The target is the putative iron-sulfur cluster insertion protein ErpA from bacteria: MNAPADEILAPVLLTDSATDKIRSILEEENNLDLKLRVFVSGGGCSGFQYGFTFEETAAADDTIVEKNGVELVIDPMSFQYLVGAEIDYKEDLEGAQFVIRNPNATTTCGCGSSFSL

The starting nanobody, numbered sequentially along its chain, is: QLQLVESGGGLVQAGGSLRLSCTASGFTLQMGWFRQGPGKEREFVASINTMLGSIYYADSVKGRFTISRDNAKNTLYLQMNSLKSEDTAVYYCAASKSGPGPPSDEYDYWGKGTRVTVSS

Computed backbone of the complex, before any changes:
């Protein structure tokens, strides 16, 4: 039974589009056990940067978000900056890429991969 | 099997510009440019994360070189402006399908390189 609060309490949201694209990448790579790590590091034009990497294992203190067989992992430091964020995959006339919509960011660099608080 | 094919190298006068291209035959998580000058070790030039577009440059090229990628064509570009004789090198395209964390300089796939010669 899906309590209403479970979906509201998801710490970071993966859209169906993002989840489907991640799964297709894992299938193409023939490794459905890989986990997608999303993280925040210092640097970039706005002081912080987002990043993705694929990993085989999660750390004991990672936050794990699972949707339709895709695992997203987030370290505790990055989680502070990403709580409530949405990871989407957009395809339009300019191309296709992942987009992070982060309610915690006050500014986002023009490229979309950097932000400030 | 991922393949990387570079093009766009050549001879150019100092102060000039040149654009390198690299086409990948499949999925990449990270792509980058490296270069190896005469008698030198291969060094990092620039990289881009193919999922989010995060970009990194070596200090020696910041402000002069611009990395970009056309996701629809799986093609990586390096626009090189204000070229100097020190930029003379074989430029290699590199890619990774996985990595531990950011930024990573561990690349599993390499192109054959394209030669850039900057004359004074």
């Amino acid at each position: 039974m899906n309590a209403p609060a479970d979906e509201i309490l998801a710490p970071v949201l993966l859209t169906d589009s993002a989840t489907d694209k991640i799964r297709s990448i894992l299938e193409e790579e023939n490794n459905l056990d890989l986990k997608l790590r999303v993280f925040v590091s210092g640097g970039g034009c706005s002081g912080f940067q987002y990043g993705f990497t694929f990993e085989e294992t999660a750390a004991a203190d990672d936050t794990i978000v699972e949707k339709n067989g895709v695992e997203l992992v987030i370290d505790p430091m990055s989680f502070q900056y990403l709580v409530g964020a949405e990871i989407d995959y957009k395809e339009d006339l300019e191309g296709a890429q992942f987009v992070i919509r982060n309610p915690n960011a006050t500014t986002t660099c023009g490229c979309g991969s950097s932000f400030s608080l | 099997q991922l393949q990387l094919v570079e093009s766009g190298g050549g001879l150019v006068q100092a102060g000039g510009s040149l654009r390198l291209s690299c086409t990948a035959s499949g999925f990449t998580l990270q792509m980058g440019w490296f270069r190896q000058g005469p008698g030198k070790e291969r060094e990092f030039v620039a990289s881009i994360n193919t999922m989010l577009g995060s970009i990194y440059y070596a200090d020696s090229v910041k402000g002069r070189f611009t990395i970009s990628r056309d996701n629809a064509k799986n093609t990586l570009y390096l626009q090189m402006n204000s070229l100097k004789s020190e930029d003379t090198a074989v430029y290699y395209c590199a890619a990774s399908k996985s990595g531990p964390g950011p930024p990573s300089d561990e690349y599993d796939y390499w192109g054959k390189g394209t030669r850039v010669t900057v004359s004074s």

All structures and effects on binding here are computed predictions, not laboratory measurements.

The first mutant swaps the binder's L to Q at position 52, and predicted affinity drops sharply. The leucine lies against the target's Y50, G51, F52, F98 and I100, whereas with glutamine the binder finds no reliable pose. A polar amide is probably a poor match for such a hydrophobic patch.

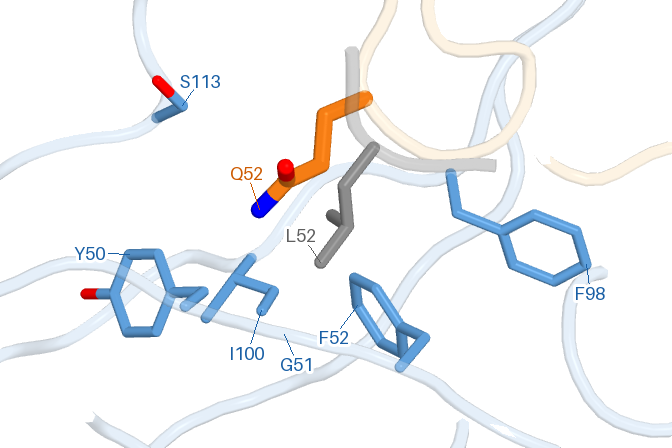
L to Q at position 52, with the old side chain gray, the new one orange, and target residues including Y50, F52, F98 and I100 blue. These views use one predicted model apiece and draw its polar contacts as dashes; the description keeps to bonds found in a majority of the models.

For F to I at position 27 with M to V at position 51, the model expects binding to fall steeply. The binder's F27 rests on the target's I25, E29 and F54, while its M51 covers the target's F52 and F98 and pairs backbones with F98. The mutant cannot be placed with confidence. Shorter, branched side chains may not reach these surfaces, though neither swap is tested alone.

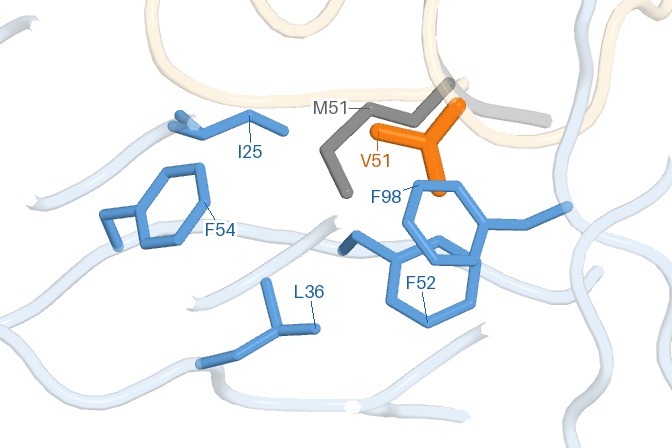
M to V at position 51, among target I25, L36, F52, F54 and F98.

Relative to the starting design, Y to F at position 56 with P to A at position 100 gives an equivalent predicted binder, and neither is kept. Without its hydroxyl, residue 56 loses a hydrogen bond to the target's Q49, while residue 100 only grazes the target as either proline or alanine. That hydrogen bond seems dispensable.

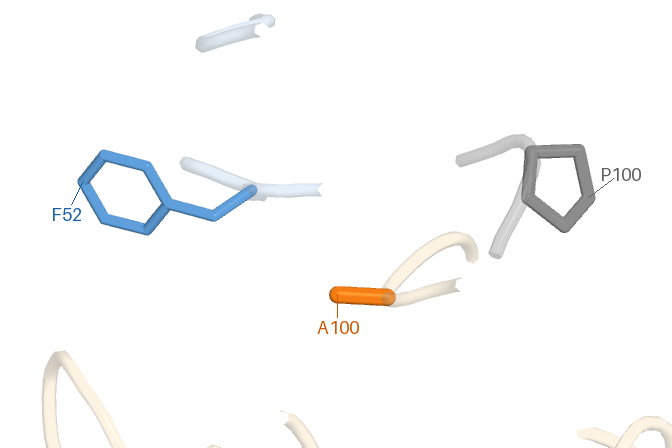
P to A at position 100 near target F52, with the old binder laid onto the new pose.

The next mutant carries N to I at position 49, and its predicted binding is far weaker than the starting design's. The binder's N49 has no lasting target contact, yet isoleucine leaves no convincing pose. The contacts do not explain this; perhaps the asparagine supports the loop bearing the binder's M51 and L52.

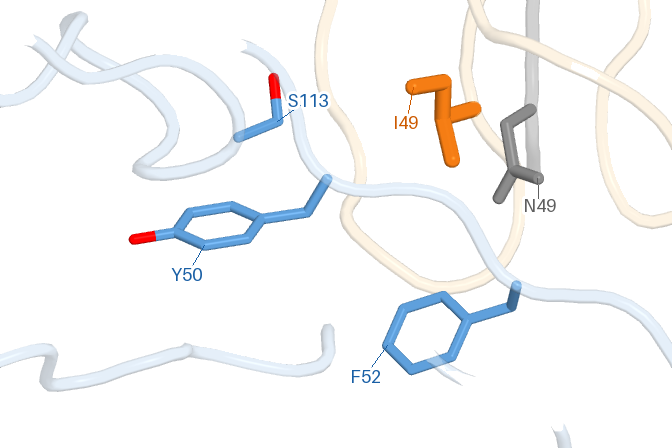
N to I at position 49, with target Y50, F52 and S113.

With F to L at position 27 and S to F at position 54, predicted affinity is far down. The first swap removes the ring lying on the target's I25, E29 and F54, and the second puts a bulky ring where serine just brushes the target's S113. No dependable pose emerges, and either swap could be responsible.

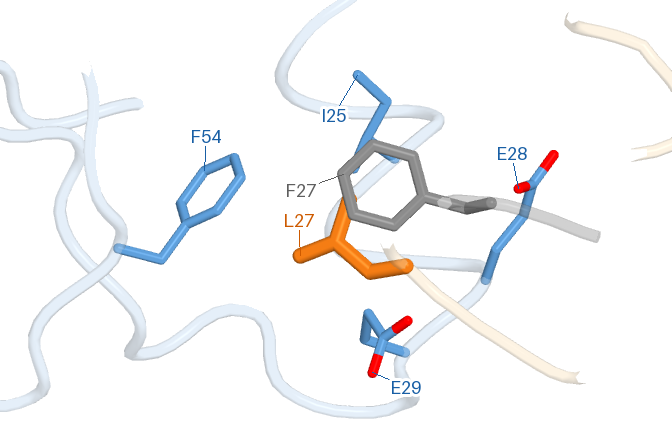
F to L at position 27, beside target I25, E28, E29 and F54.

For L to T at position 29 with M to Y at position 51, the model expects binding to fall. The original side chains contact target phenylalanines, L29 meeting F54 and M51 meeting F52 and F98. The mutant's placement is uncertain, so it is only a guess that threonine is too polar or tyrosine too bulky for this aromatic surface.

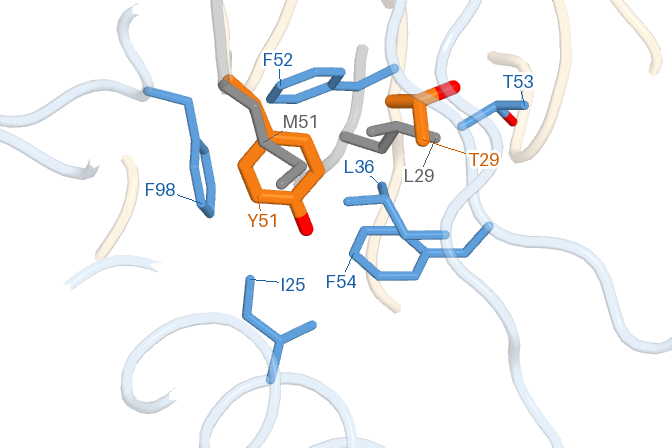
M to Y at position 51 and L to T at position 29, near target F52, F54 and F98.

Against the starting design, L to I at position 29 makes a far better predicted binder. Leucine contacts only the target's F54, whereas isoleucine reaches F52 too. Elsewhere the binder's K97 gains a backbone hydrogen bond to the target's T53, and its P100 settles against the target's Q49. A hydrophobic side chain branching close to the backbone may seat the loops better. This becomes the best design so far.

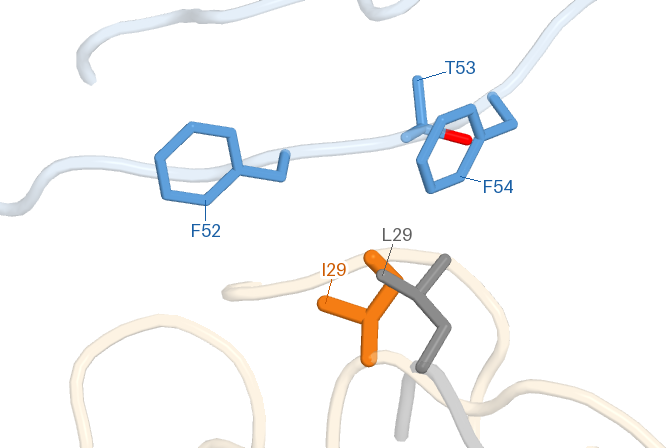
L to I at position 29, beside target F52, T53 and F54.

Built on that design, the mutant with S to H at position 54 and P to T at position 100 is predicted to bind on par with it. Histidine touches the target's G112 and S113 but gives up serine's contact with C111 and hydrogen bond to S113. Threonine adds the target's Y50 and G51 to proline's contacts with F39 and Q49. Gains and losses may cancel, and neither swap is retained.

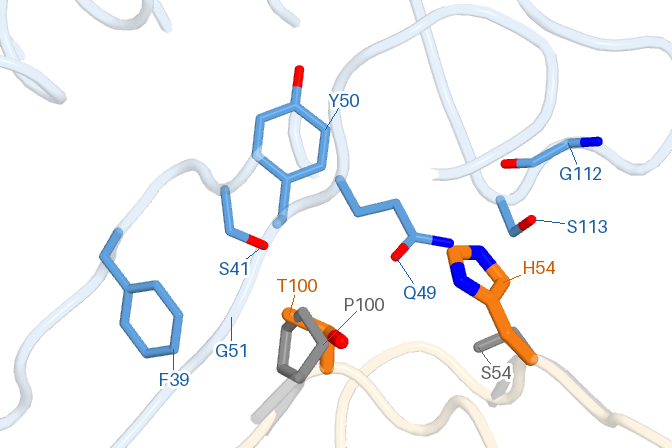
P to T at position 100 and S to H at position 54, with target F39, Q49, Y50, G51, G112 and S113.

With F to P at position 27 and G to A at position 53, predicted affinity is flat. Proline stays on the target's helix at I25, E28 and E29, but loses the target's F54 and a backbone hydrogen bond to E29. Alanine's methyl meets the target's Q97. In this combination, at least, position 27 can do without an aromatic ring. The best design so far stands.

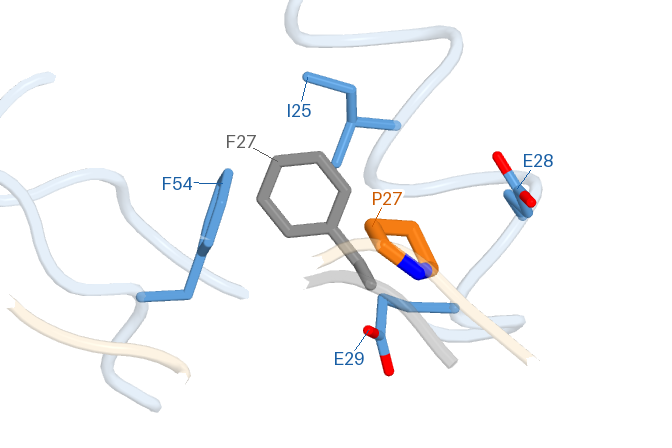
F to P at position 27, beside target I25, E28, E29 and F54.

For L to N at position 52, binding is expected to fall. Leucine here contacts the target's F52, F98, I100 and S113, of which asparagine keeps only S113. The binder's M51 and S54 also lose the target's L36 and C111, respectively. As with glutamine, an amide seems unable to stand in for leucine on this greasy patch.

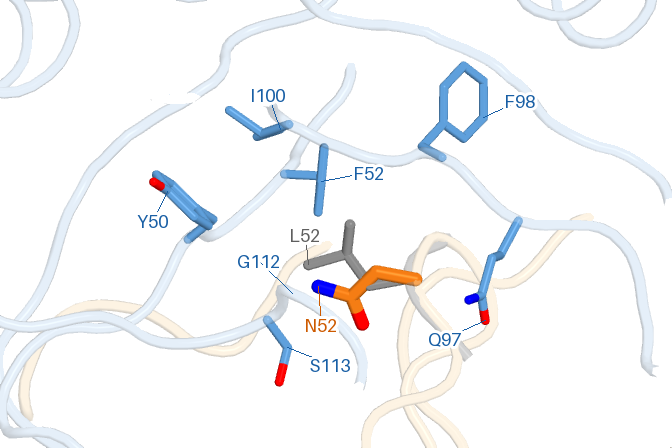
L to N at position 52, among target Y50, F52, F98, I100 and S113.

Relative to the best design so far, I to V at position 29 with Q to M at position 30 makes a better predicted binder, and both swaps are carried forward. Valine keeps the target's F52 but not F54, the binder's P100 loses the target's F39, and residue 30 has no stable target contact before or after. The contacts do not account for the gain, nor can either swap take the credit alone. Valine does preserve isoleucine's hydrophobic, beta-branched character.

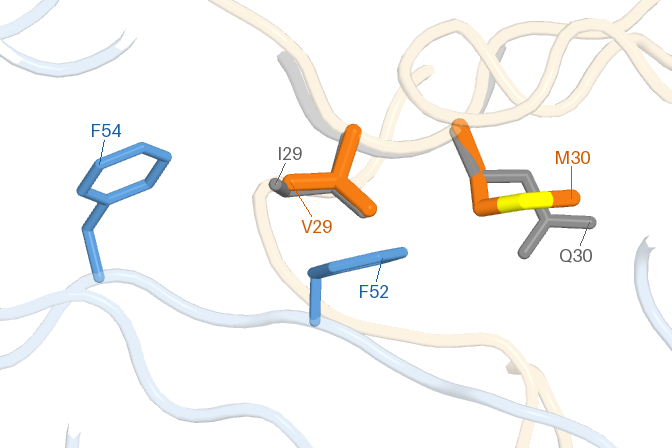
I to V at position 29 and Q to M at position 30, with target F52 and F54.

Next comes S to T at position 54 with G to T at position 99, whose modelled binding is weaker than that of the best design so far. Residue 54 keeps its hydrogen bond to the target's S113 but loses one to the backbone of C111. Residue 99 still pairs backbones with the target's F52, adding another hydrogen bond there and a contact with G51. The binder's S98 picks up the target's T53, while its P100 leaves the target's Q49. The additions apparently do not repay the losses.

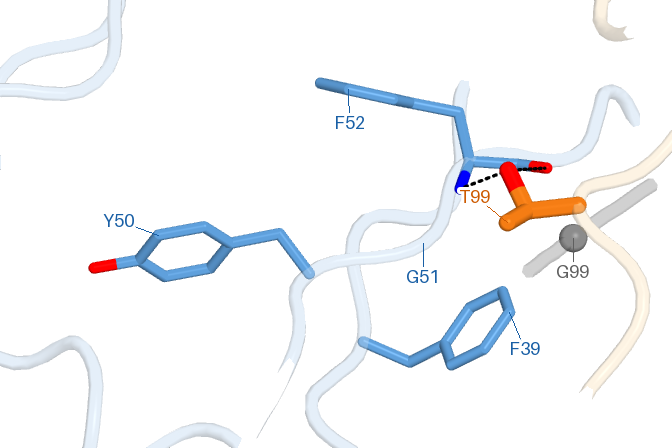
G to T at position 99, near target F39, Y50, G51 and F52.

With G to T at position 99 alone, predicted affinity is also down, so this swap is enough to do harm. Threonine makes the same extra contacts with the target's G51 and F52, and the binder's P100 again loses the target's Q49. Glycine probably lets the loop lie against the target's strand in a way that a branched side chain disturbs.

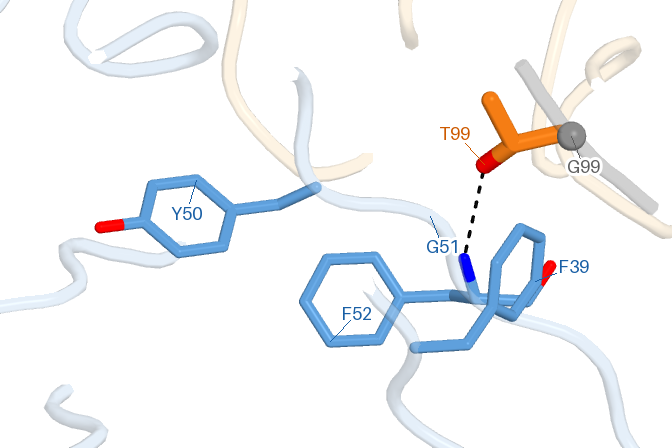
G to T at position 99, with target F39, Y50, G51 and F52.

For N to D at position 49, the model expects binding to fall a long way. Asparagine only skims the target's Y50, aspartate makes no persistent contact, and the binder's P100 comes off the target's Q49. These small changes hardly explain the loss. Since both a hydrophobic replacement and a charged one of similar shape fare badly, the amide may have a structural role within the binder.

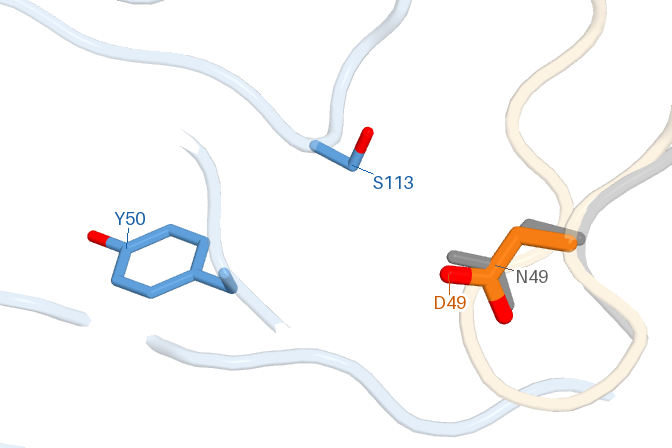
N to D at position 49, with target Y50 and S113.

Compared with the best design so far, P to N at position 100 makes a poorer predicted binder. Asparagine keeps the target's Q49, adds F39 and G51, and hydrogen bonds to S41, but the binder's F27 loses its backbone hydrogen bond to the target's E29. Alanine and threonine are tolerated here in earlier double mutants, so proline itself does not look essential. Asparagine may instead shift how the binder sits.

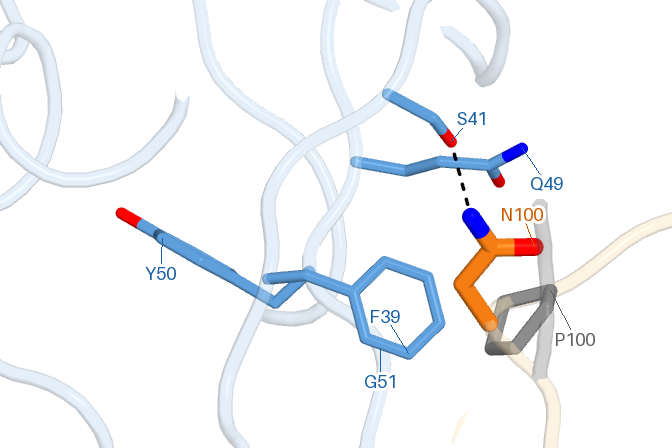
P to N at position 100, among target F39, S41, Q49, Y50 and G51.

The mutant with I to T at position 55 and Y to W at position 107 has predicted binding on par with the best design so far. Neither position holds a contact with the target before or after, which fits the lack of effect, and neither swap is kept.

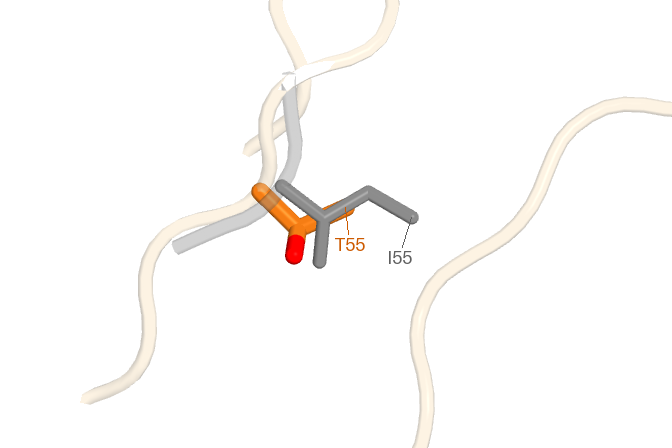
I to T at position 55, with no target residue close enough to draw.

The best design overall differs from the start by L to V at position 29 and Q to M at position 30. It is predicted to bind far better than the start, with moderate confidence in the modelled interface. Its sequence is: QLQLVESGGGLVQAGGSLRLSCTASGFTVMMGWFRQGPGKEREFVASINTMLGSIYYADSVKGRFTISRDNAKNTLYLQMNSLKSEDTAVYYCAASKSGPGPPSDEYDYWGKGTRVTVSS

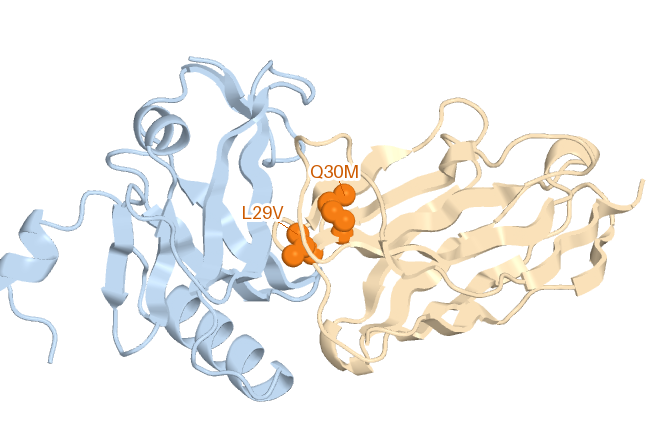
The final complex, with the target pale blue, the binder pale orange and the side chains that differ from the start as orange spheres.

The predictions favor a binder that covers the target's aromatic strand residues Y50, F52, F54 and F98 with hydrophobic side chains. That means valine or isoleucine at binder position 29, methionine at 51 and leucine at 52, with the binder's F27 reaching the target's helix at I25 and E29. Backbone hydrogen bonds tie the binder's M51, K97 and G99 to the target's F98, T53 and F52, respectively. Around these, the binder's S54 bonds to the target's C111 and S113, and its N71 to the backbone of the target's A96.

They also favor keeping the binder's G99 and N49, although the latter has almost no contact with the target. They disfavor polar amides at position 52, threonine at 99 and asparagine at 100. Both mutants that replace the binder's M51 fare worse, though each carries a second swap. Extra contacts alone are a poor guide, since those gained at positions 99 and 100 can come with losses elsewhere and weaker predicted binding.